Nanobody design against a Pseudomonas abortive infection family protein

This site on a Pseudomonas abortive infection family protein posed a problem of mixed chemistry. Nonpolar side chains on its helices lay close to lysines, a glutamate and loops with exposed polar groups. A binder had to cover the greasy surface without burying the neighbouring charges and hydrogen-bonding groups unpaired. All structures and binding outcomes described here were computed, not measured.

Target sequence: MALTAKGAFNAEGFNLADDGTVSPKVLTALSGIEMTDALWAYSIRAQKGAEDAALIAGTGKDLLEATAAHVLMSLKGNYPEKANFQGLLGMAFIALDLAVPEISEQPGEPAIKSMERGLFTAALGVNRVRNKQGTGHGRPWEPTLSSEEAKAAIEIMGTISAYLLAKLSKRERRPT

Starting nanobody (VHH) sequence: EVQLVESGGGLVQAGGSLRLSCVASGITIGNDLMAWYRQPPGNERDWVATISGSQTLYADSVKGRFTVSRDNAKNTLYLQMNSLEPEDTATYYCWDFDNDIWGQGTLVTVSS

A model of the two together, with the target as the first chain:
């Protein structure tokens, strides 16, 4: 297609910055269900291995950070701007009534709670392998990750984000 | 009037312990999602711990040393701080996330 590079990316919901950075459109102007749908699109692309879906353009947040903040904004009207990743994600899990690892399994609890604790632990692990030094465009992971490890990381990020958004969507469809 | 009032701060030597209290009035804290934050001198406010119902989370820097709890009969949130280090020096704030209310803070100074 002979369109300009910026025009082609904009038509698909992406921005091409002047420094060559490709990013999805800025989400800071969206709220509520529109933000849920936009983050859902990021999560689906991440589940398919699209590494550019790991970072949310114009927010300074990765997909899990943006999803957790959105969950808290949607359920409580605020989110903790000063929490580290674990604190932010933990509050989002707790607000969605998802189990976190710091609470031991209880007698008789549903088996899904074990999976929820696993999702939280996996999210912390994905966050630890992110490239947090800001080197290199389009490289969301530490340079030492193999291609197989990077693939697992992006797919896990997308799967966890999609799960949180699905839980949020059920709550949004029940207002009185 | 709805408010949270922290107390229990003070000067303590490294290795010591303090218990902070956060007394709520005008609301019942019940199972609210609540958190402790701290602001070291000259630095940004940092997350310390979260409680909701029976679930708790801790920042890595305080895990194993600090314990958050609450006493609903006294409508009070607590932060038990053990094995204090000079790096724990900060103003400590409680936050009721469900009601979006902060306390005024209580200063903890840990001397070496």
């Amino acid at each position: 297609m002979a369109l300009t590079a910026k025009g082609a990316f904009n038509a698909e919901g992406f921005n091409l910055a002047d420094d060559g950075t490709v990013s999805p459109k800025v989400l800071t102007a969206l709220s509520g269900i529109e933000m849920t749908d936009a983050l859902w699109a990021y999560s689906i692309r991440a589940q398919k291995g699209a590494e550019d879906a790991a970072l949310i353009a114009g927010t300074g947040k990765d997909l899990l950070e943006a999803t957790a903040a959105h969950v808290l904004m949607s359920l409580k009207g605020n989110y903790p701007e000063k929490a580290n990743f674990q604190g932010l994600l933990g509050m989002a899990f707790i607000a969605l009534d998802l189990a976190v690892p710091e609470i031991s399994e209880q007698p008789g609890e549903p088996a899904i709670k074990s999976m929820e604790r696993g999702l939280f632990t996996a999210a912390l692990g994905v966050n630890r392998v992110r490239n947090k030094q800001g080197t290199g465009h389009g490289r969301p992971w530490e340079p030492t990750l193999s291609s197989e490890e990077a693939k697992a990381a992006i797919e896990i990020m997308g799967t966890i984000s999609a799960y949180l958004l699905a839980k949020l969507s059920k709550r949004e469809r029940r207002p009185t | 009037e709805v408010q949270l009032v922290e107390s229990g701060g003070g000067l303590v030597q490294a290795g010591g312990s303090l218990r902070l209290s956060c007394v709520a009035s005008g609301i019942t804290i019940g199972n609210d999602l609540m958190a402790w934050y701290r602001q070291p001198p000259g630095n940004e406010r940092d997350w310390v711990a979260t409680i909701s119902g029976s679930q708790t989370l801790y920042a890595d820097s305080v895990k194993g040393r600090f314990t958050v709890s609450r006493d609903n009969a006294k409508n009070t949130l607590y932060l038990q701080m053990n094995s204090l280090e000079p790096e724990d020096t900060a103003t400590y704030y409680c936050w009721d996330f469900d009601n979006d209310i902060w306390g005024q803070g209580t200063l903890v100074t840990v001397s070496s």

Residues were numbered sequentially along each chain, not by an antibody scheme. In the starting model, the binder's CDR3 lay against the target's L72 and the stretch from K76 to P80, with a salt bridge from binder D98 to target K76. CDR1 met the target's M91, and CDR2 reached its I94, V100, E102 and F120. The framework took part too, with binder W47 resting on the target around Q86 and G87. Each variant was made from, and compared with, the working design, meaning the best one up to that point.

The first variant changed Q to L at position 55 and T to V at position 56, both in CDR2. Predicted binding was reduced. The binder's Q55 had rested against the target's I94 and I103, while T56 only grazed the target loop holding V100, E102 and I103. Both substitutions replaced polar groups with hydrocarbon, but the variant could not be placed reliably on the target, so neither could be singled out. The starting design remained the working design.

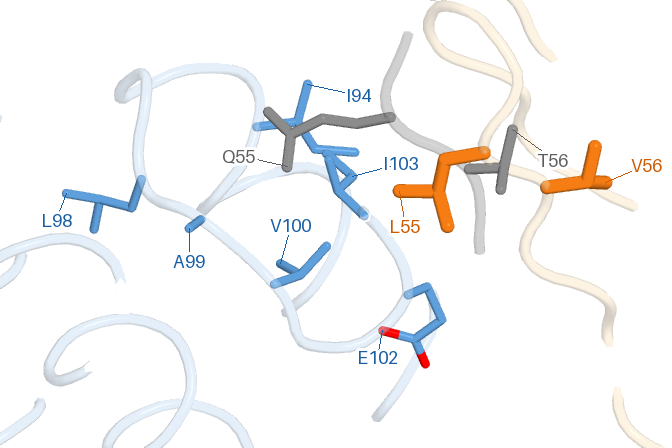
Q to L at position 55 and T to V at position 56 near target I94, V100, E102 and I103, with old side chains in gray, new ones in orange and target residues in blue. Dashes in these pictures mark polar contacts in a single prediction; the text follows the consensus of the predictions, so the two can differ.

Another variant combined L to N at position 33 in CDR1 with L to M at position 57 in CDR2. It ranked far lower. The binder's L33 had touched the target's M91, and L57 had sat among the target's G90, V100, E102 and F120. The model gave no dependable arrangement for the new complex. A polar amide beside a methionine was a plausible cost, though it could not be separated from the change at 57. Neither substitution was kept.

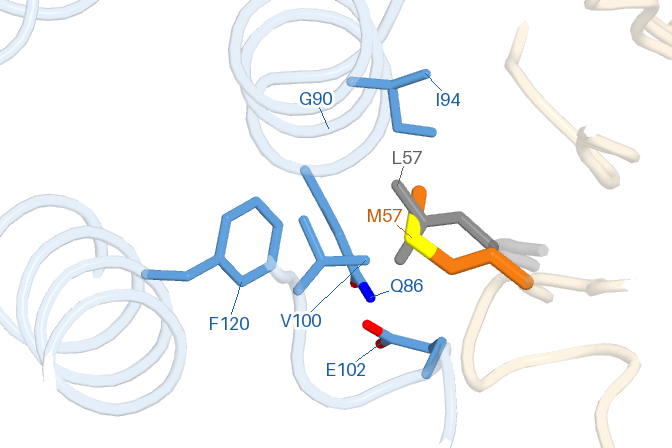
L to M at position 57, with target G90, V100, E102 and F120.

L to F at position 57 was then paired with W to L at position 95 in CDR3, and predicted affinity fell. The binder's W95 had lain against the target's P80, a common and favorable pairing of an aromatic ring with proline. Losing that ring or crowding the space around position 57 might each have mattered, but the modelled complex was too uncertain to tell. Both substitutions were dropped.

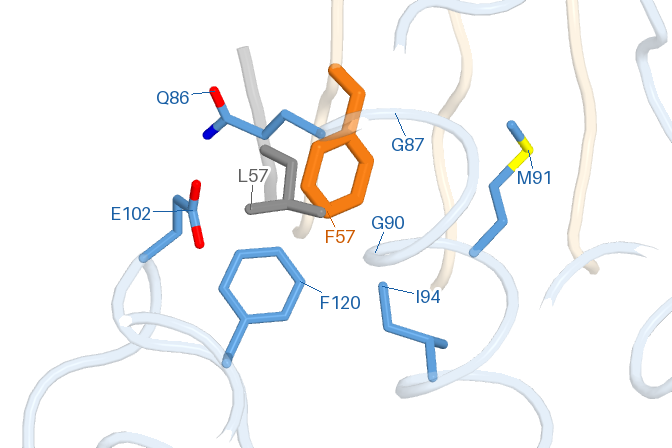
L to F at position 57, with target Q86, G90, I94, E102 and F120.

Changing D to N at position 100 in CDR3 left predicted binding essentially unchanged. The aspartate had touched the target's N78 and formed a hydrogen bond with it, and the similarly shaped asparagine did the same. This suggested that the contact did not depend on a negative charge. The working design retained D100.

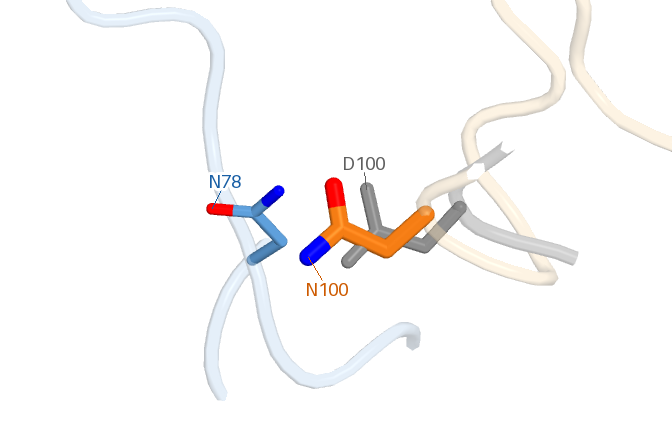
D to N at position 100, beside target N78.

A variant with L to I at position 33 and T to V at position 56 ranked about level with the working design. Binder I33 kept the leucine's contact with target M91 and also reached A95, while the binder's framework residue Y37 lost touch with M91. Like the threonine before it, V56 stayed at the fringe, brushing the target's E102 and I103. The pair was not carried forward.

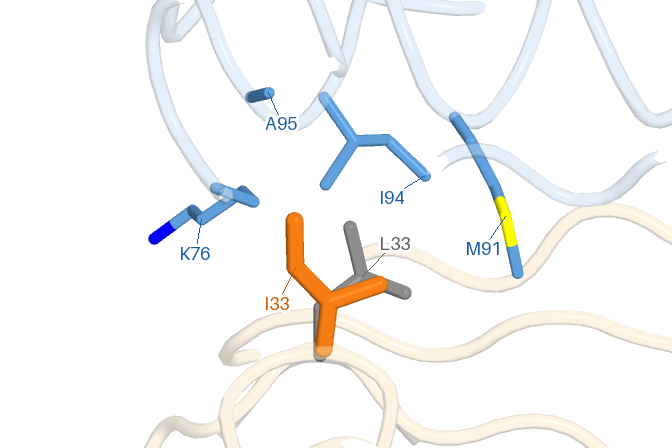
L to I at position 33, with target K76, M91, I94 and A95.

With L to I at position 33 alone, predicted binding improved. Where leucine had touched the target's M91, isoleucine lay against its I94 and A95. Binder Y37 again lost contact with M91, but binder Q55 gained a hydrogen bond to the backbone of target L98. Isoleucine branches closer to the main chain, which may have suited this nonpolar part of the helix. Comparison with the preceding variant suggested that valine at 56 had cancelled the benefit, although its sparse contacts did not show how. This variant became the working design.

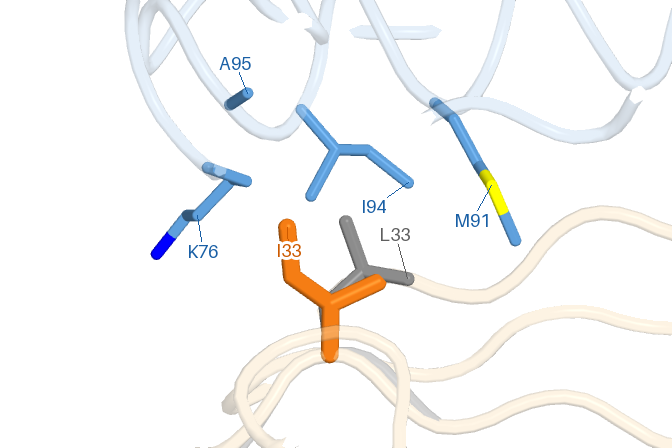
L to I at position 33 as a single substitution, with target K76, M91, I94 and A95.

Next came F to L at position 97 in CDR3. Predicted affinity rose sharply. In the working design, the phenylalanine had contacted the target's L72, K76, N78 and M91. Leucine still nestled against L72, K76 and M91, and its backbone now formed a hydrogen bond with N78. The smaller side chain probably let the loop settle into hydrogen-bonding position while still covering the nonpolar surface. Elsewhere, binder Q55 lost its contact with target I103. L97 joined I33 in the working design.

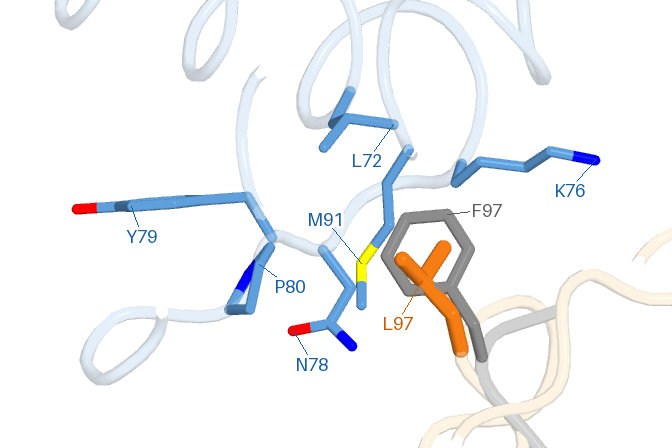
F to L at position 97, with target L72, K76, N78 and M91.

Substituting L to R at position 97 made the nanobody far less likely to bind, by the model. Leucine had fitted among the target's L72, K76 and M91, whereas the arginine variant had no trustworthy placement. A long, positively charged side chain was presumably a poor match for a nonpolar patch bordered by lysine. L97 stayed.

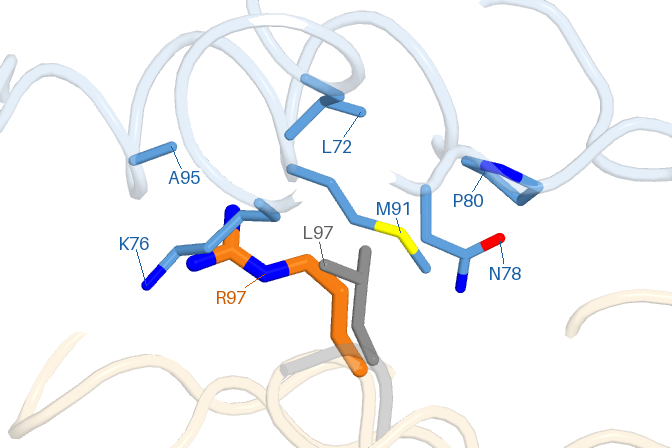
L to R at position 97, with the variant laid onto the earlier design's pose near target L72, K76, N78 and M91.

A to V at position 59 in CDR2 made no appreciable difference to predicted binding. The alanine had only skimmed the target's Q86, and valine came lightly against both N84 and Q86. The added hydrocarbon apparently found little to cover at this polar edge, and the substitution was not kept.

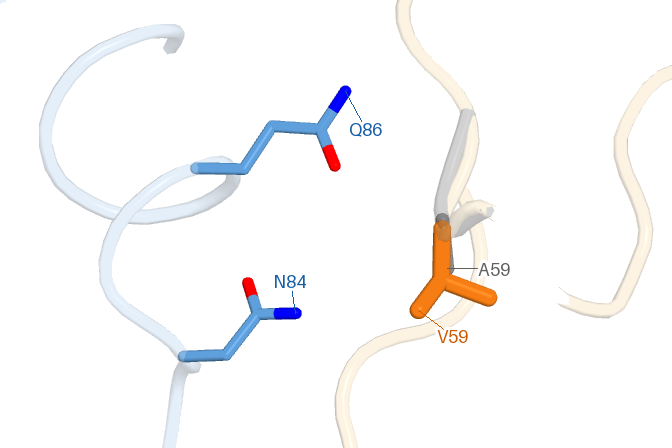
A to V at position 59, with target N84 and Q86.

After I to D at position 33, predicted binding was much weaker. In the working design, isoleucine lay against the target's K76, I94 and A95. Aspartate formed a salt bridge with K76 but gave up the nonpolar contacts. Binder Q55 also lost its hydrogen bonds to the backbone of target L98 and V100, and the salt bridge from binder E44 to target K82 disappeared. The new ion pair seemingly could not repay these losses and the cost of stripping water from a carboxylate. I33 was retained.

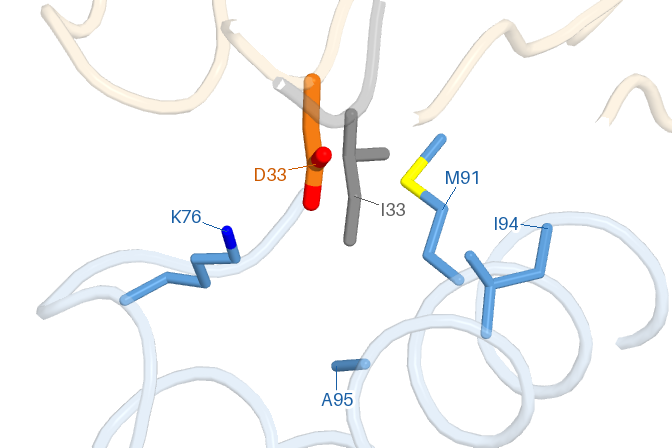
I to D at position 33, with target K76, M91, I94 and A95.

The variant with T to S at position 50 in CDR2 ranked lower. Threonine had made only glancing contact with the target's M91 and I94. Serine, smaller by a methyl group, sat more closely against M91, and new contacts appeared from binder I33 to target M91 and from binder S52 to target I94. These gains did not explain the lower ranking. T50 stayed in place.

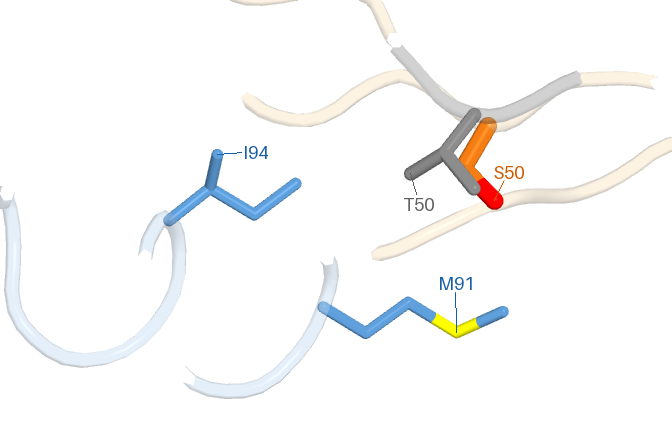
T to S at position 50, with target M91 and I94.

D to T at position 100 reduced predicted binding. Threonine still touched the target's N78 but lacked the aspartate's hydrogen bond to it. Binder L97 also came against N78 and lost its contacts with the target's L72 and M91. Since asparagine had been tolerated here, a likely reading was that threonine's hydroxyl lacked the reach for a hydrogen bond that helped to position CDR3. The working design kept D100.

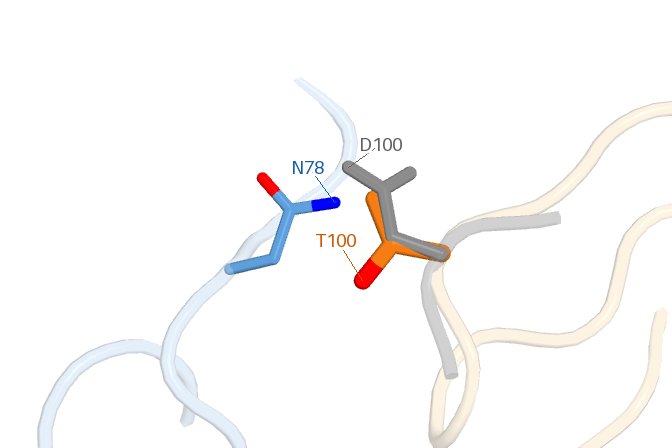
D to T at position 100, beside target N78.

With L to T at position 97, predicted affinity fell steeply. The model could not settle on a bound arrangement, so the new contacts were unknown. Threonine is shorter and more polar than leucine and probably could not cover the target's L72 and M91 in the same way. Together with phenylalanine and arginine, it pointed to a preference for a medium-sized nonpolar side chain. L97 was kept.

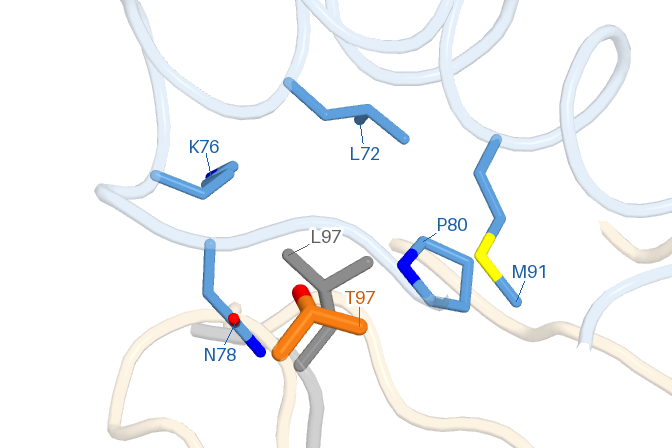
L to T at position 97, with target L72, K76, N78 and M91.

For L to H at position 57, predicted binding was about the same. Leucine had contacted the target's G90, V100, E102 and F120. Histidine lay against Q86, E102 and F120, and formed hydrogen bonds with E102 and the backbone of Q86. Binder D60 gained a hydrogen bond to target Q86, while binder Q55 lost its bond to the backbone of target V100. The new polar interactions appeared to balance what was lost, and L57 remained in the working design.

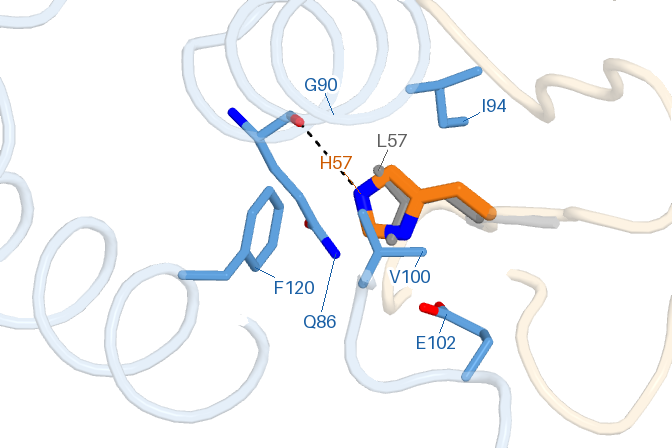
L to H at position 57, with target Q86, G90, V100, E102 and F120.

S to F at position 54 was combined with Y to R at position 58, both in CDR2. Predicted binding was stronger. Binder S54 had brushed the target's I103, and F54 found no lasting contact. Binder Y58 had formed backbone hydrogen bonds with the target's Q86 and E102. R58 kept the bond to E102, lay against that glutamate and formed a salt bridge with it. Meanwhile, E102 lost its salt bridge to binder K63 and its contact with binder L57, and binder D60 gained a hydrogen bond to target Q86. The contacts made arginine the more obvious explanation, but neither substitution was tested alone, so the credit belonged to the pair. Both were kept.

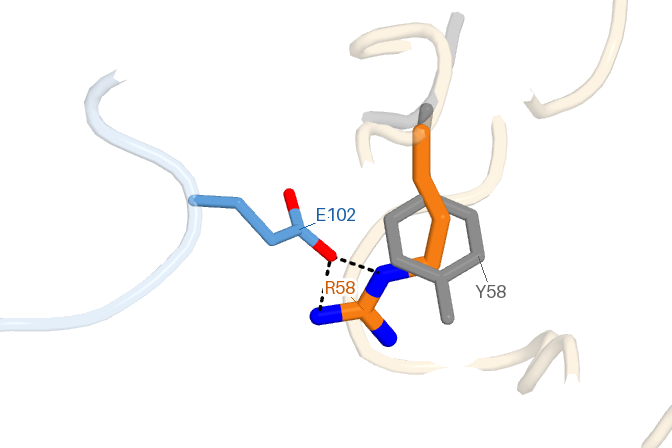
Y to R at position 58, beside target E102.

The best design overall carried L to I at position 33, S to F at position 54, Y to R at position 58 and F to L at position 97. It ranked far higher than the starting design, and its interface was predicted with confidence.

Final nanobody sequence: EVQLVESGGGLVQAGGSLRLSCVASGITIGNDIMAWYRQPPGNERDWVATISGFQTLRADSVKGRFTVSRDNAKNTLYLQMNSLEPEDTATYYCWDLDNDIWGQGTLVTVSS

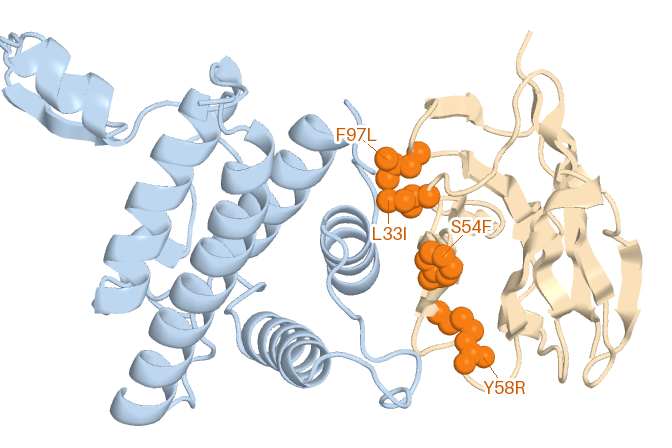
The whole final complex, with the target in pale blue, the binder in pale orange and the side chains that differ from the start as orange spheres.

The predictions favored a binder with medium-sized aliphatic side chains on the target's helices. Leucine at 97 covered the target's L72, K76 and M91 while its backbone bonded to N78, and isoleucine at 33 covered the target's K76, I94 and A95. The binder's aromatic Y37, W47 and W95 extended this surface over the target's P80, Q86, G87 and M91, although none was varied alone. Position 57, facing target F120, accepted either leucine or histidine.

Around these contacts, the favored design matched the target's polar groups. Binder D98 paired with target K76, and aspartate or asparagine at 100 bonded to target N78. Binder Q55 reached the backbone of target L98 and V100, binder D60 bonded to target Q86, and binder R58, introduced together with F54, paired with target E102. The predictions argued most strongly against aspartate at 33 and arginine or threonine at 97, where charged or polar groups replaced nonpolar ones, even when a salt bridge resulted. They also favored avoiding the bulkier phenylalanine at 97, serine at 50, and a side chain at 100 that gave up the hydrogen bond to the target's N78.